# Designing a minibinder against an Imm8 family immunity protein

Our target is an Imm8 family immunity protein from Pirellulaceae.

Target sequence: MRAEIHHLESNDHVDWNAFLQYQSPDPYDDFGWFHLTVGATDVLGGNDFQVCVATPRAVGRIKHDKFVPGILVDQYDAATVEKAIRDRVESVCGHSWEELVGQLRVFMQWEYEGMAGS

Starting binder: EVREARVMVGPGPLTRAWARLPGEPESLRLRLTETDPDAIRAVVAAEFRRRGEDVRPTIVHPRRAR

A model of the two together, with the target as the first chain:
């Protein structure tokens, strides 16, 4: 099975169109947070994840808040960021939902992160 | 009767939350005006109560460990 994005939104903009129209004041030094619902073809709904997308220069700033970007982009423009998210998530394949989540958790915060048992 | 609801609060300038009841296929999405954790829990509990559910909200903060 393969991971499918069922919902993608920006935590920094009022709606997706506002994100698509965003022009970074410095596209080589920026970052943003995104919320995803990720499922598979055999799963109704999905689980929620959050990911930080950043340029390399922005990494130093966000590390001081004990967050590490999950996806790096060379330039922070809406098209580049959206493609990077979709490509990274849709590359995740496995034999079970648990295998998919195990790979997704490498670069995103899973809604059940920190729970005992799985 | 009282169910635990896990609440993800979005980092960033806009205050948003996603609340999940155990076993539900989709989370409840909320737009918030509050940033205080106790206020966020109260808003989530009130919204579920309007939908006929008594819940105890628990906030899950986004974290990225190295």

Every structure and binding effect here is a computed estimate that experiments would have to confirm.

## Round 1: p.Pro11Ala

With p.Pro11Ala in place, the binder is predicted to outperform the starting design. Like proline, alanine in this loop rests against target Trp33 and bonds through its backbone to target Asn11. It adds a backbone hydrogen bond to target Gln50, perhaps because removing the ring frees an amide hydrogen. Binder Val9 and Leu14 gain backbone bonds too. This becomes our reference, the best design so far.

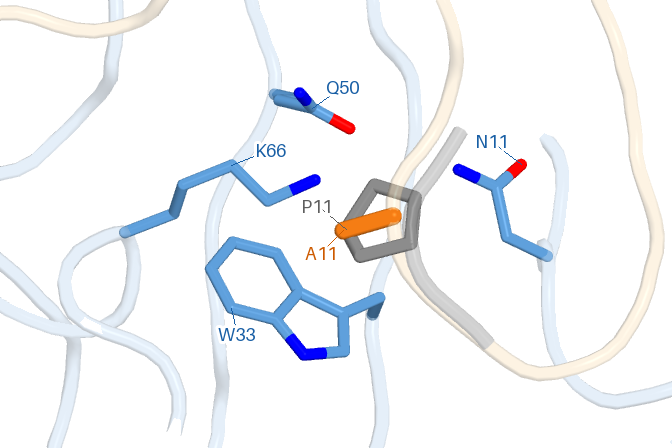
Here is p.Pro11Ala, old side chain gray and new one orange, with target Asn11, Trp33 and Gln50 in blue. Only one of the repeated predictions is pictured each time, with dashes for its possible hydrogen bonds; the text goes by what most predictions agree on, which may be fewer bonds.

## Round 2: p.Arg16His

The mutation p.Arg16His is computed to be unfavorable for binding. From the binder's second strand, arginine forms a salt bridge with target Glu9 and hydrogen bonds to the backbone of target Ser10, His13 and Val14. Histidine, shorter and mostly uncharged, only grazes that loop, which probably explains the loss. We keep arginine.

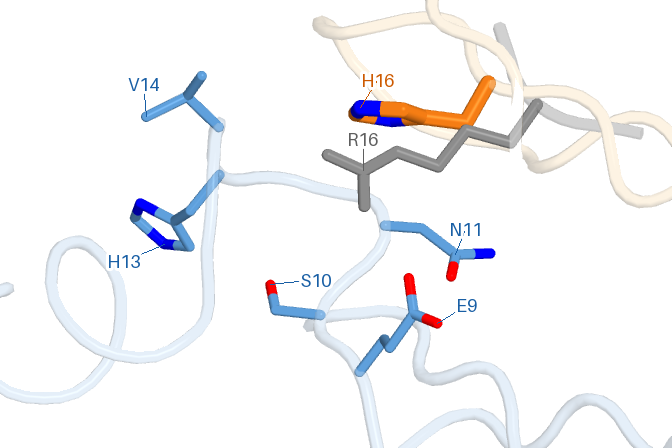
We see p.Arg16His with target Glu9, Ser10, His13 and Val14.

## Round 3: p.Arg20Leu

For p.Arg20Leu, the model reports severely impaired binding. Arginine, on the same strand, pairs with target Asp48 and Glu111 and bonds to the backbone of target Gly46. Leucine can do none of this, and the binder no longer finds a reliable placement. This acidic patch seems to need a positive partner, so arginine stays.

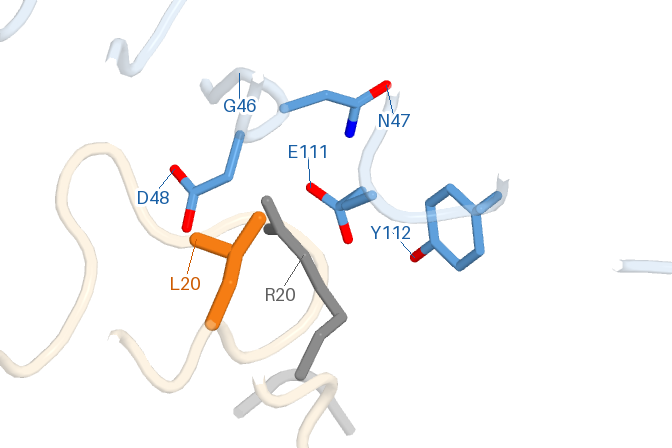
This is p.Arg20Leu beside target Gly46, Asp48 and Glu111.

## Round 4: p.Leu14Ala

We alter the binder by p.Leu14Ala, and its predicted grip stays about as it was. Leucine lies along the target loop from Asn11 to Val14, with a backbone bond to Asn11. Alanine makes no lasting contact, so leucine apparently contributes little overall. With nothing gained, the reference stands.

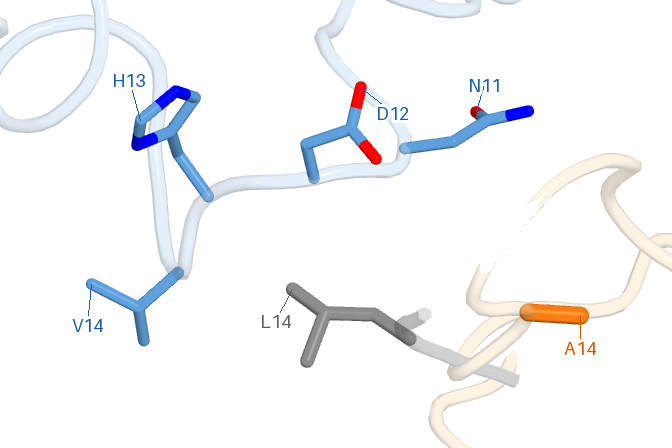
Target Asn11 through Val14 appear alongside p.Leu14Ala.

## Round 5: p.Ala11Ser

After p.Ala11Ser, the modelled interface is plausibly less stable. Serine retains the backbone bonds to target Asn11 and Gln50 and the contact with target Trp33. Its hydroxyl finds no partner, though, and may suit that aromatic surface less well than a plain methyl. Binder Trp18 also loses its bond to target His35. Alanine remains.

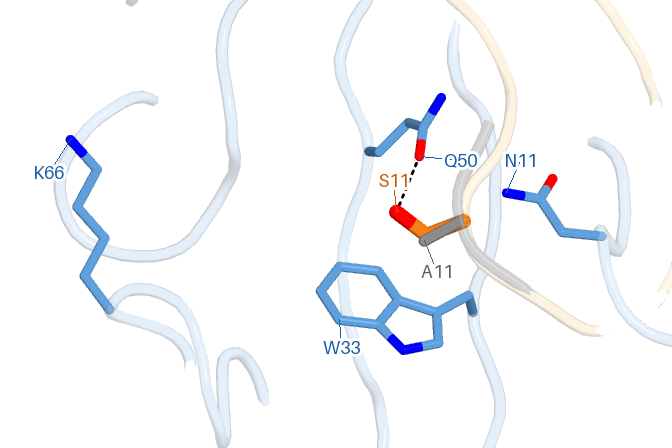
Here p.Ala11Ser sits near target Asn11, Trp33 and Gln50.

## Round 6: p.Pro25Asp

Once p.Pro25Asp is in the sequence, affinity is expected to be much lower. Proline in this binder loop makes a backbone-to-backbone hydrogen bond with target Gly46. Aspartate loses it and simply leans on target Gly45. The rigid ring may hold the loop in shape, and we retain it.

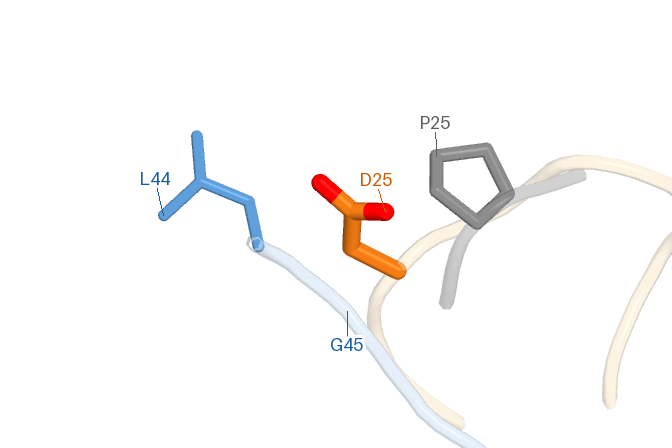
We see p.Pro25Asp with target Leu44 and Gly45.

## Round 7: p.Glu26Ala

With p.Glu26Ala, the binder is predicted to fall far short of the reference. Glutamate lies against target Leu44 and Gly45, while alanine has no persistent contact. Next door, binder Pro25 loses its bond to target Gly46. The longer side chain may help seat this loop, so glutamate stays.

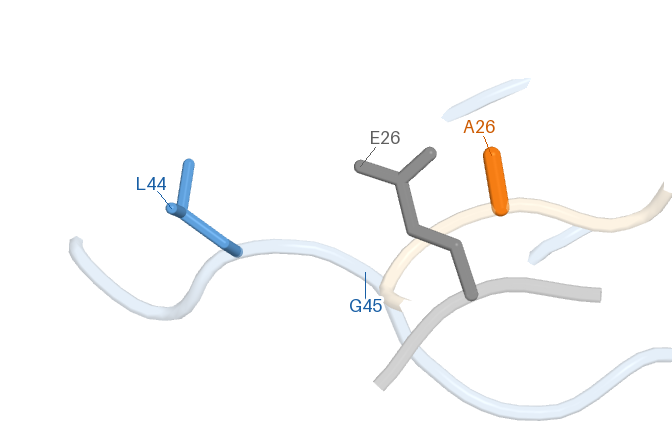
This view shows p.Glu26Ala by target Leu44 and Gly45.

## Round 8: p.Met8His

The prediction for p.Met8His is favorable for binding. On the binder's first strand, methionine touches target Asp48, Phe49, Gln50 and Glu111, whereas histidine only brushes Glu111. So the explanation may lie with its neighbors: binder Trp18 now meets target Gln50, and binder Arg29 reaches target His35 and Thr37. This is our new reference.

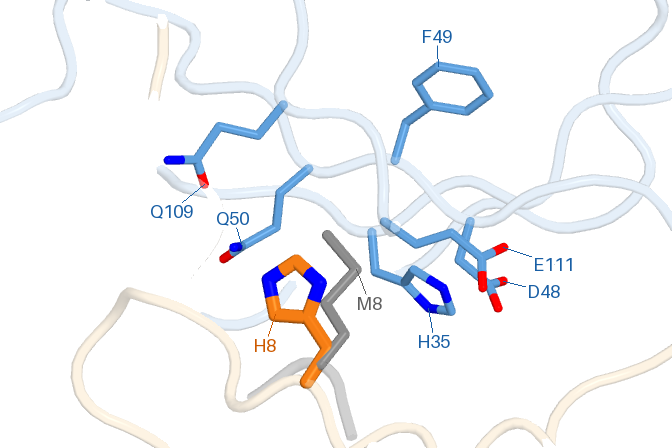
Target Asp48, Phe49, Gln50 and Glu111 are drawn with p.Met8His.

## Round 9: p.Glu26Ala

For p.Glu26Ala on this updated reference, the model again gives greatly impaired binding. The contact between glutamate and target Leu44 disappears, but this time no neighboring bond goes with it. That small change hardly explains so large a drop, and we keep glutamate.

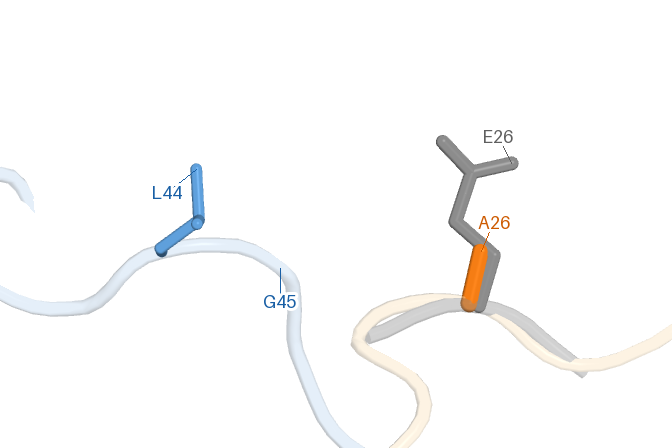
Here is p.Glu26Ala on the updated binder, near target Leu44 and Gly45.

## Round 10: p.Pro25Glu

Changing the binder by p.Pro25Glu loosens its computed grip. Glutamate preserves both the contact with target Leu44 and the backbone bond to target Gly46, so the local contacts give no clear reason. Both acidic replacements could suffer from added flexibility, or from bringing negative charge toward an acidic target. Proline stays.

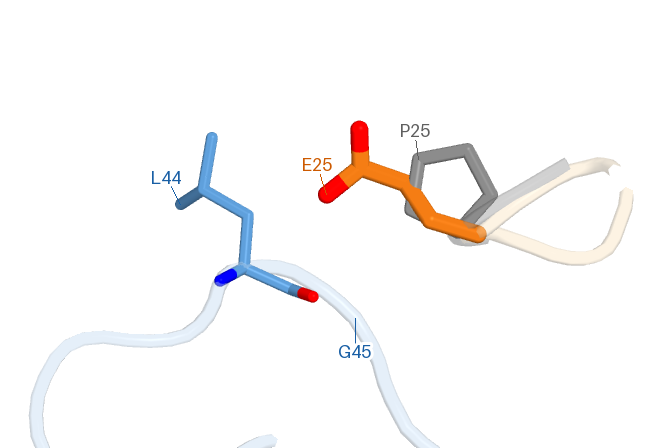
We see p.Pro25Glu next to target Leu44 and Gly45.

## Round 11: p.Pro13Arg and p.His61Arg

After p.Pro13Arg and p.His61Arg together, the predicted interface is plausibly more stable. Binder Pro13 merely rests on target Asp12. Arginine keeps that contact and adds hydrogen bonds from its backbone to target Asn11 and Asp12. Position 61, in the binder's tail, has no consistent contact before or after. The new bonds or the extra positive charge could help, but we cannot separate the mutations. Both enter the reference.

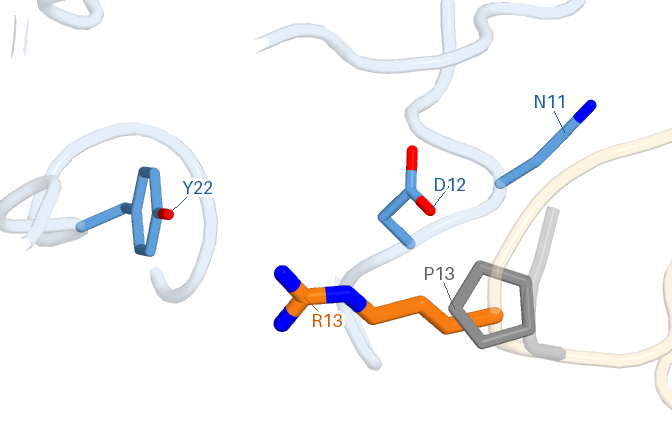
This is p.Pro13Arg with target Asn11, Asp12 and Tyr22.

## Round 12: p.Val60Ser

With p.Val60Ser in the sequence, predicted affinity is lower. Valine, on the binder's fourth strand, has no regular target partner, and serine only skims target Glu111. Serine may support the strand less well. Binder Arg63 also comes near target Arg105, a potential repulsion. We retain valine.

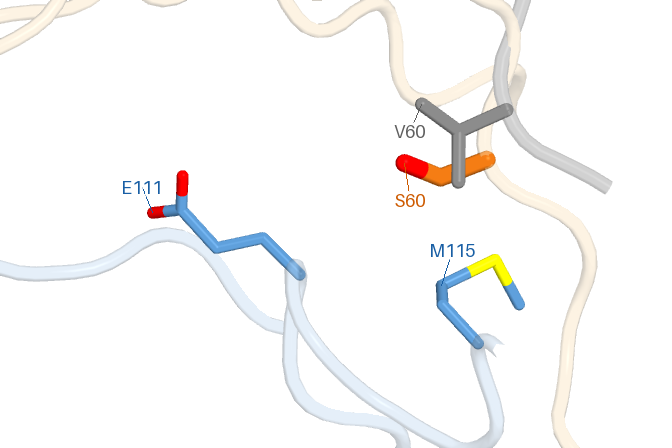
Target Glu111 and Met115 accompany p.Val60Ser.

## Round 13: p.His8Met

With the reversal p.His8Met, the binder is predicted to underperform the reference. Histidine here bonds to the backbone of target Glu111. Methionine gives that up and regains target Asp48 and Phe49, while binder Trp18 loses target Asp48 and Gln50. As in round 8, histidine appears to let the tryptophan sit better, and it stays.

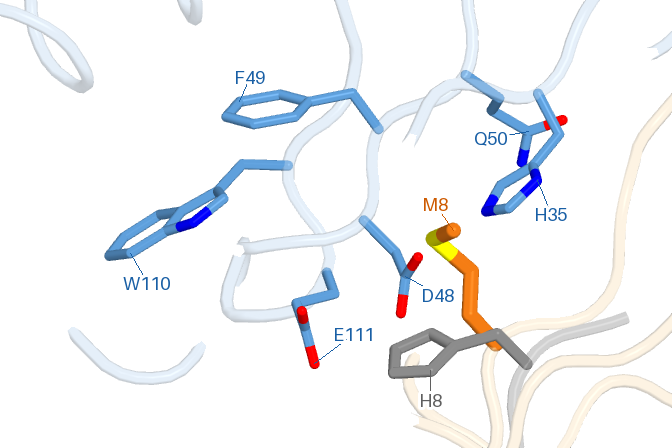
Here is p.His8Met among target Asp48, Phe49, Gln50 and Glu111.

## Round 14: p.Pro62Ile

The mutation p.Pro62Ile is computed to be roughly neutral for binding. Proline in the binder's tail rests on target Gln109, while isoleucine makes only glancing contact with it and target Gln50. The position seems to tolerate either nonpolar residue, and the reference is unchanged.

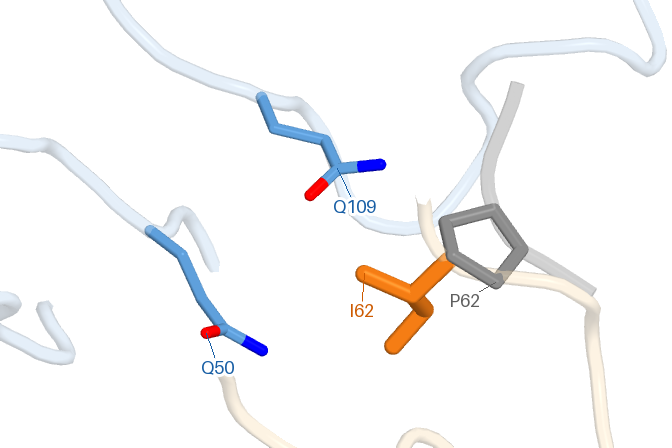
We see p.Pro62Ile beside target Gln50 and Gln109.

## Round 15: p.Ala11Trp and p.Arg20Tyr

For p.Ala11Trp with p.Arg20Tyr, the model reports sharply impaired binding, with no dependable arrangement of the complex. Tryptophan may be too bulky for alanine's place against target Trp33, and tyrosine cannot replace arginine's salt bridges to target Asp48 and Glu111. Either could be responsible, although round 3 shows that replacing binder Arg20 alone can be enough. We take neither.

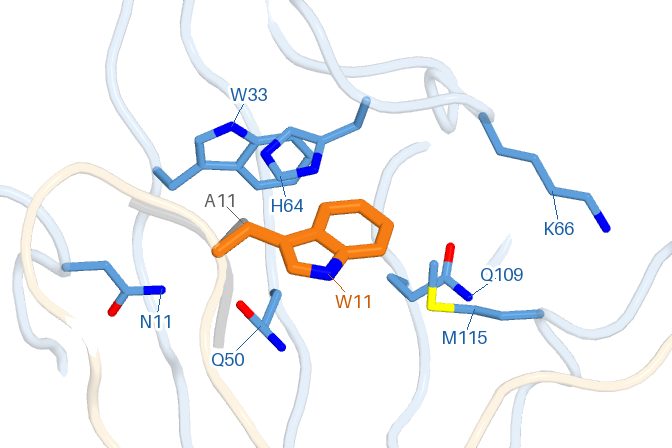
This view shows p.Ala11Trp with target Asn11, Trp33 and Gln50.

## Round 16: p.Glu53Val

Altering the binder by p.Glu53Val leaves its predicted grip essentially unchanged. Neither residue engages the target from this loop, which probably explains the indifference. Glutamate is retained.

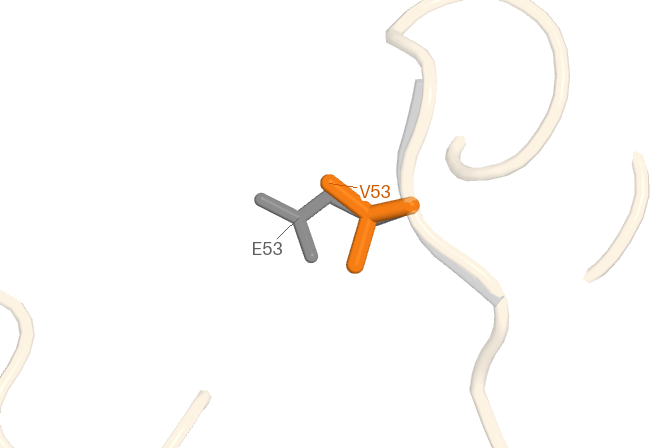
Here is p.Glu53Val, with no target residue close enough to draw.

## Round 17: p.Leu14Lys

Once p.Leu14Lys is in the sequence, affinity is expected to be higher. Lysine keeps the backbone bond to target Asn11 and the contacts with target Asp12 and His13, and its side-chain neighbors now include target Asn11 instead of Val14. Binder Arg16 loses its salt bridge to target Glu9. Since alanine was neutral here, the gain may come from positive charge near target Asp12, though no salt bridge forms. We carry lysine forward.

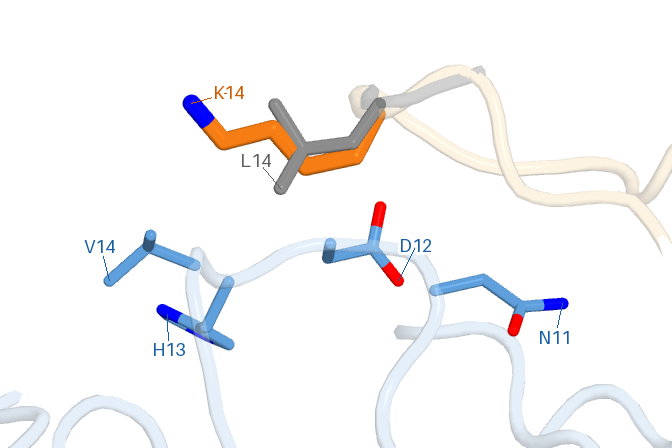
Target Asn11, Asp12, His13 and Val14 appear with p.Leu14Lys.

## What this target wants

The best design combines p.Met8His, p.Pro11Ala, p.Pro13Arg, p.Leu14Lys and p.His61Arg. It is predicted to bind far better than the start, with a confidently modelled interface.

Final binder: EVREARVHVGAGRKTRAWARLPGEPESLRLRLTETDPDAIRAVVAAEFRRRGEDVRPTIVRPRRAR

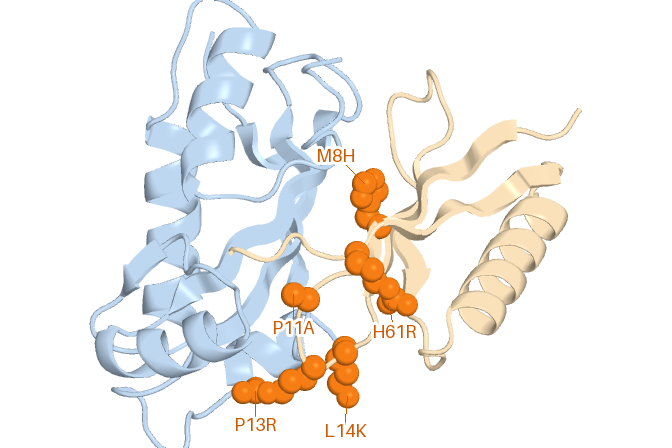
The whole final complex has the target in pale blue, the binder in pale orange and the changed side chains as orange spheres.

So what do the predictions favor? First, long, positive side chains on the binder: Arg20 between target Asp48 and Glu111, Arg16 bonding to the backbone of target His13 and Val14, and Lys14 near target Asp12. Binder Arg13 fits this picture, though it is tested only alongside Arg61.

Second, they favor a small, nonpolar residue at binder position 11 against target Trp33, with its backbone available for bonding. At binder position 8 they prefer histidine to methionine, apparently to the benefit of binder Trp18, which is itself never varied.

Third, they favor keeping binder Pro25 and Glu26 by the target loop from Leu44 to Gly46, and Val60 in the fourth strand. Binder positions 53 and 62 tolerate the changes tried.

The predictions argue against replacing the binder's arginines at 16 and 20, putting an acid at 25, trimming 26 to alanine, or placing serine at 11 or 60.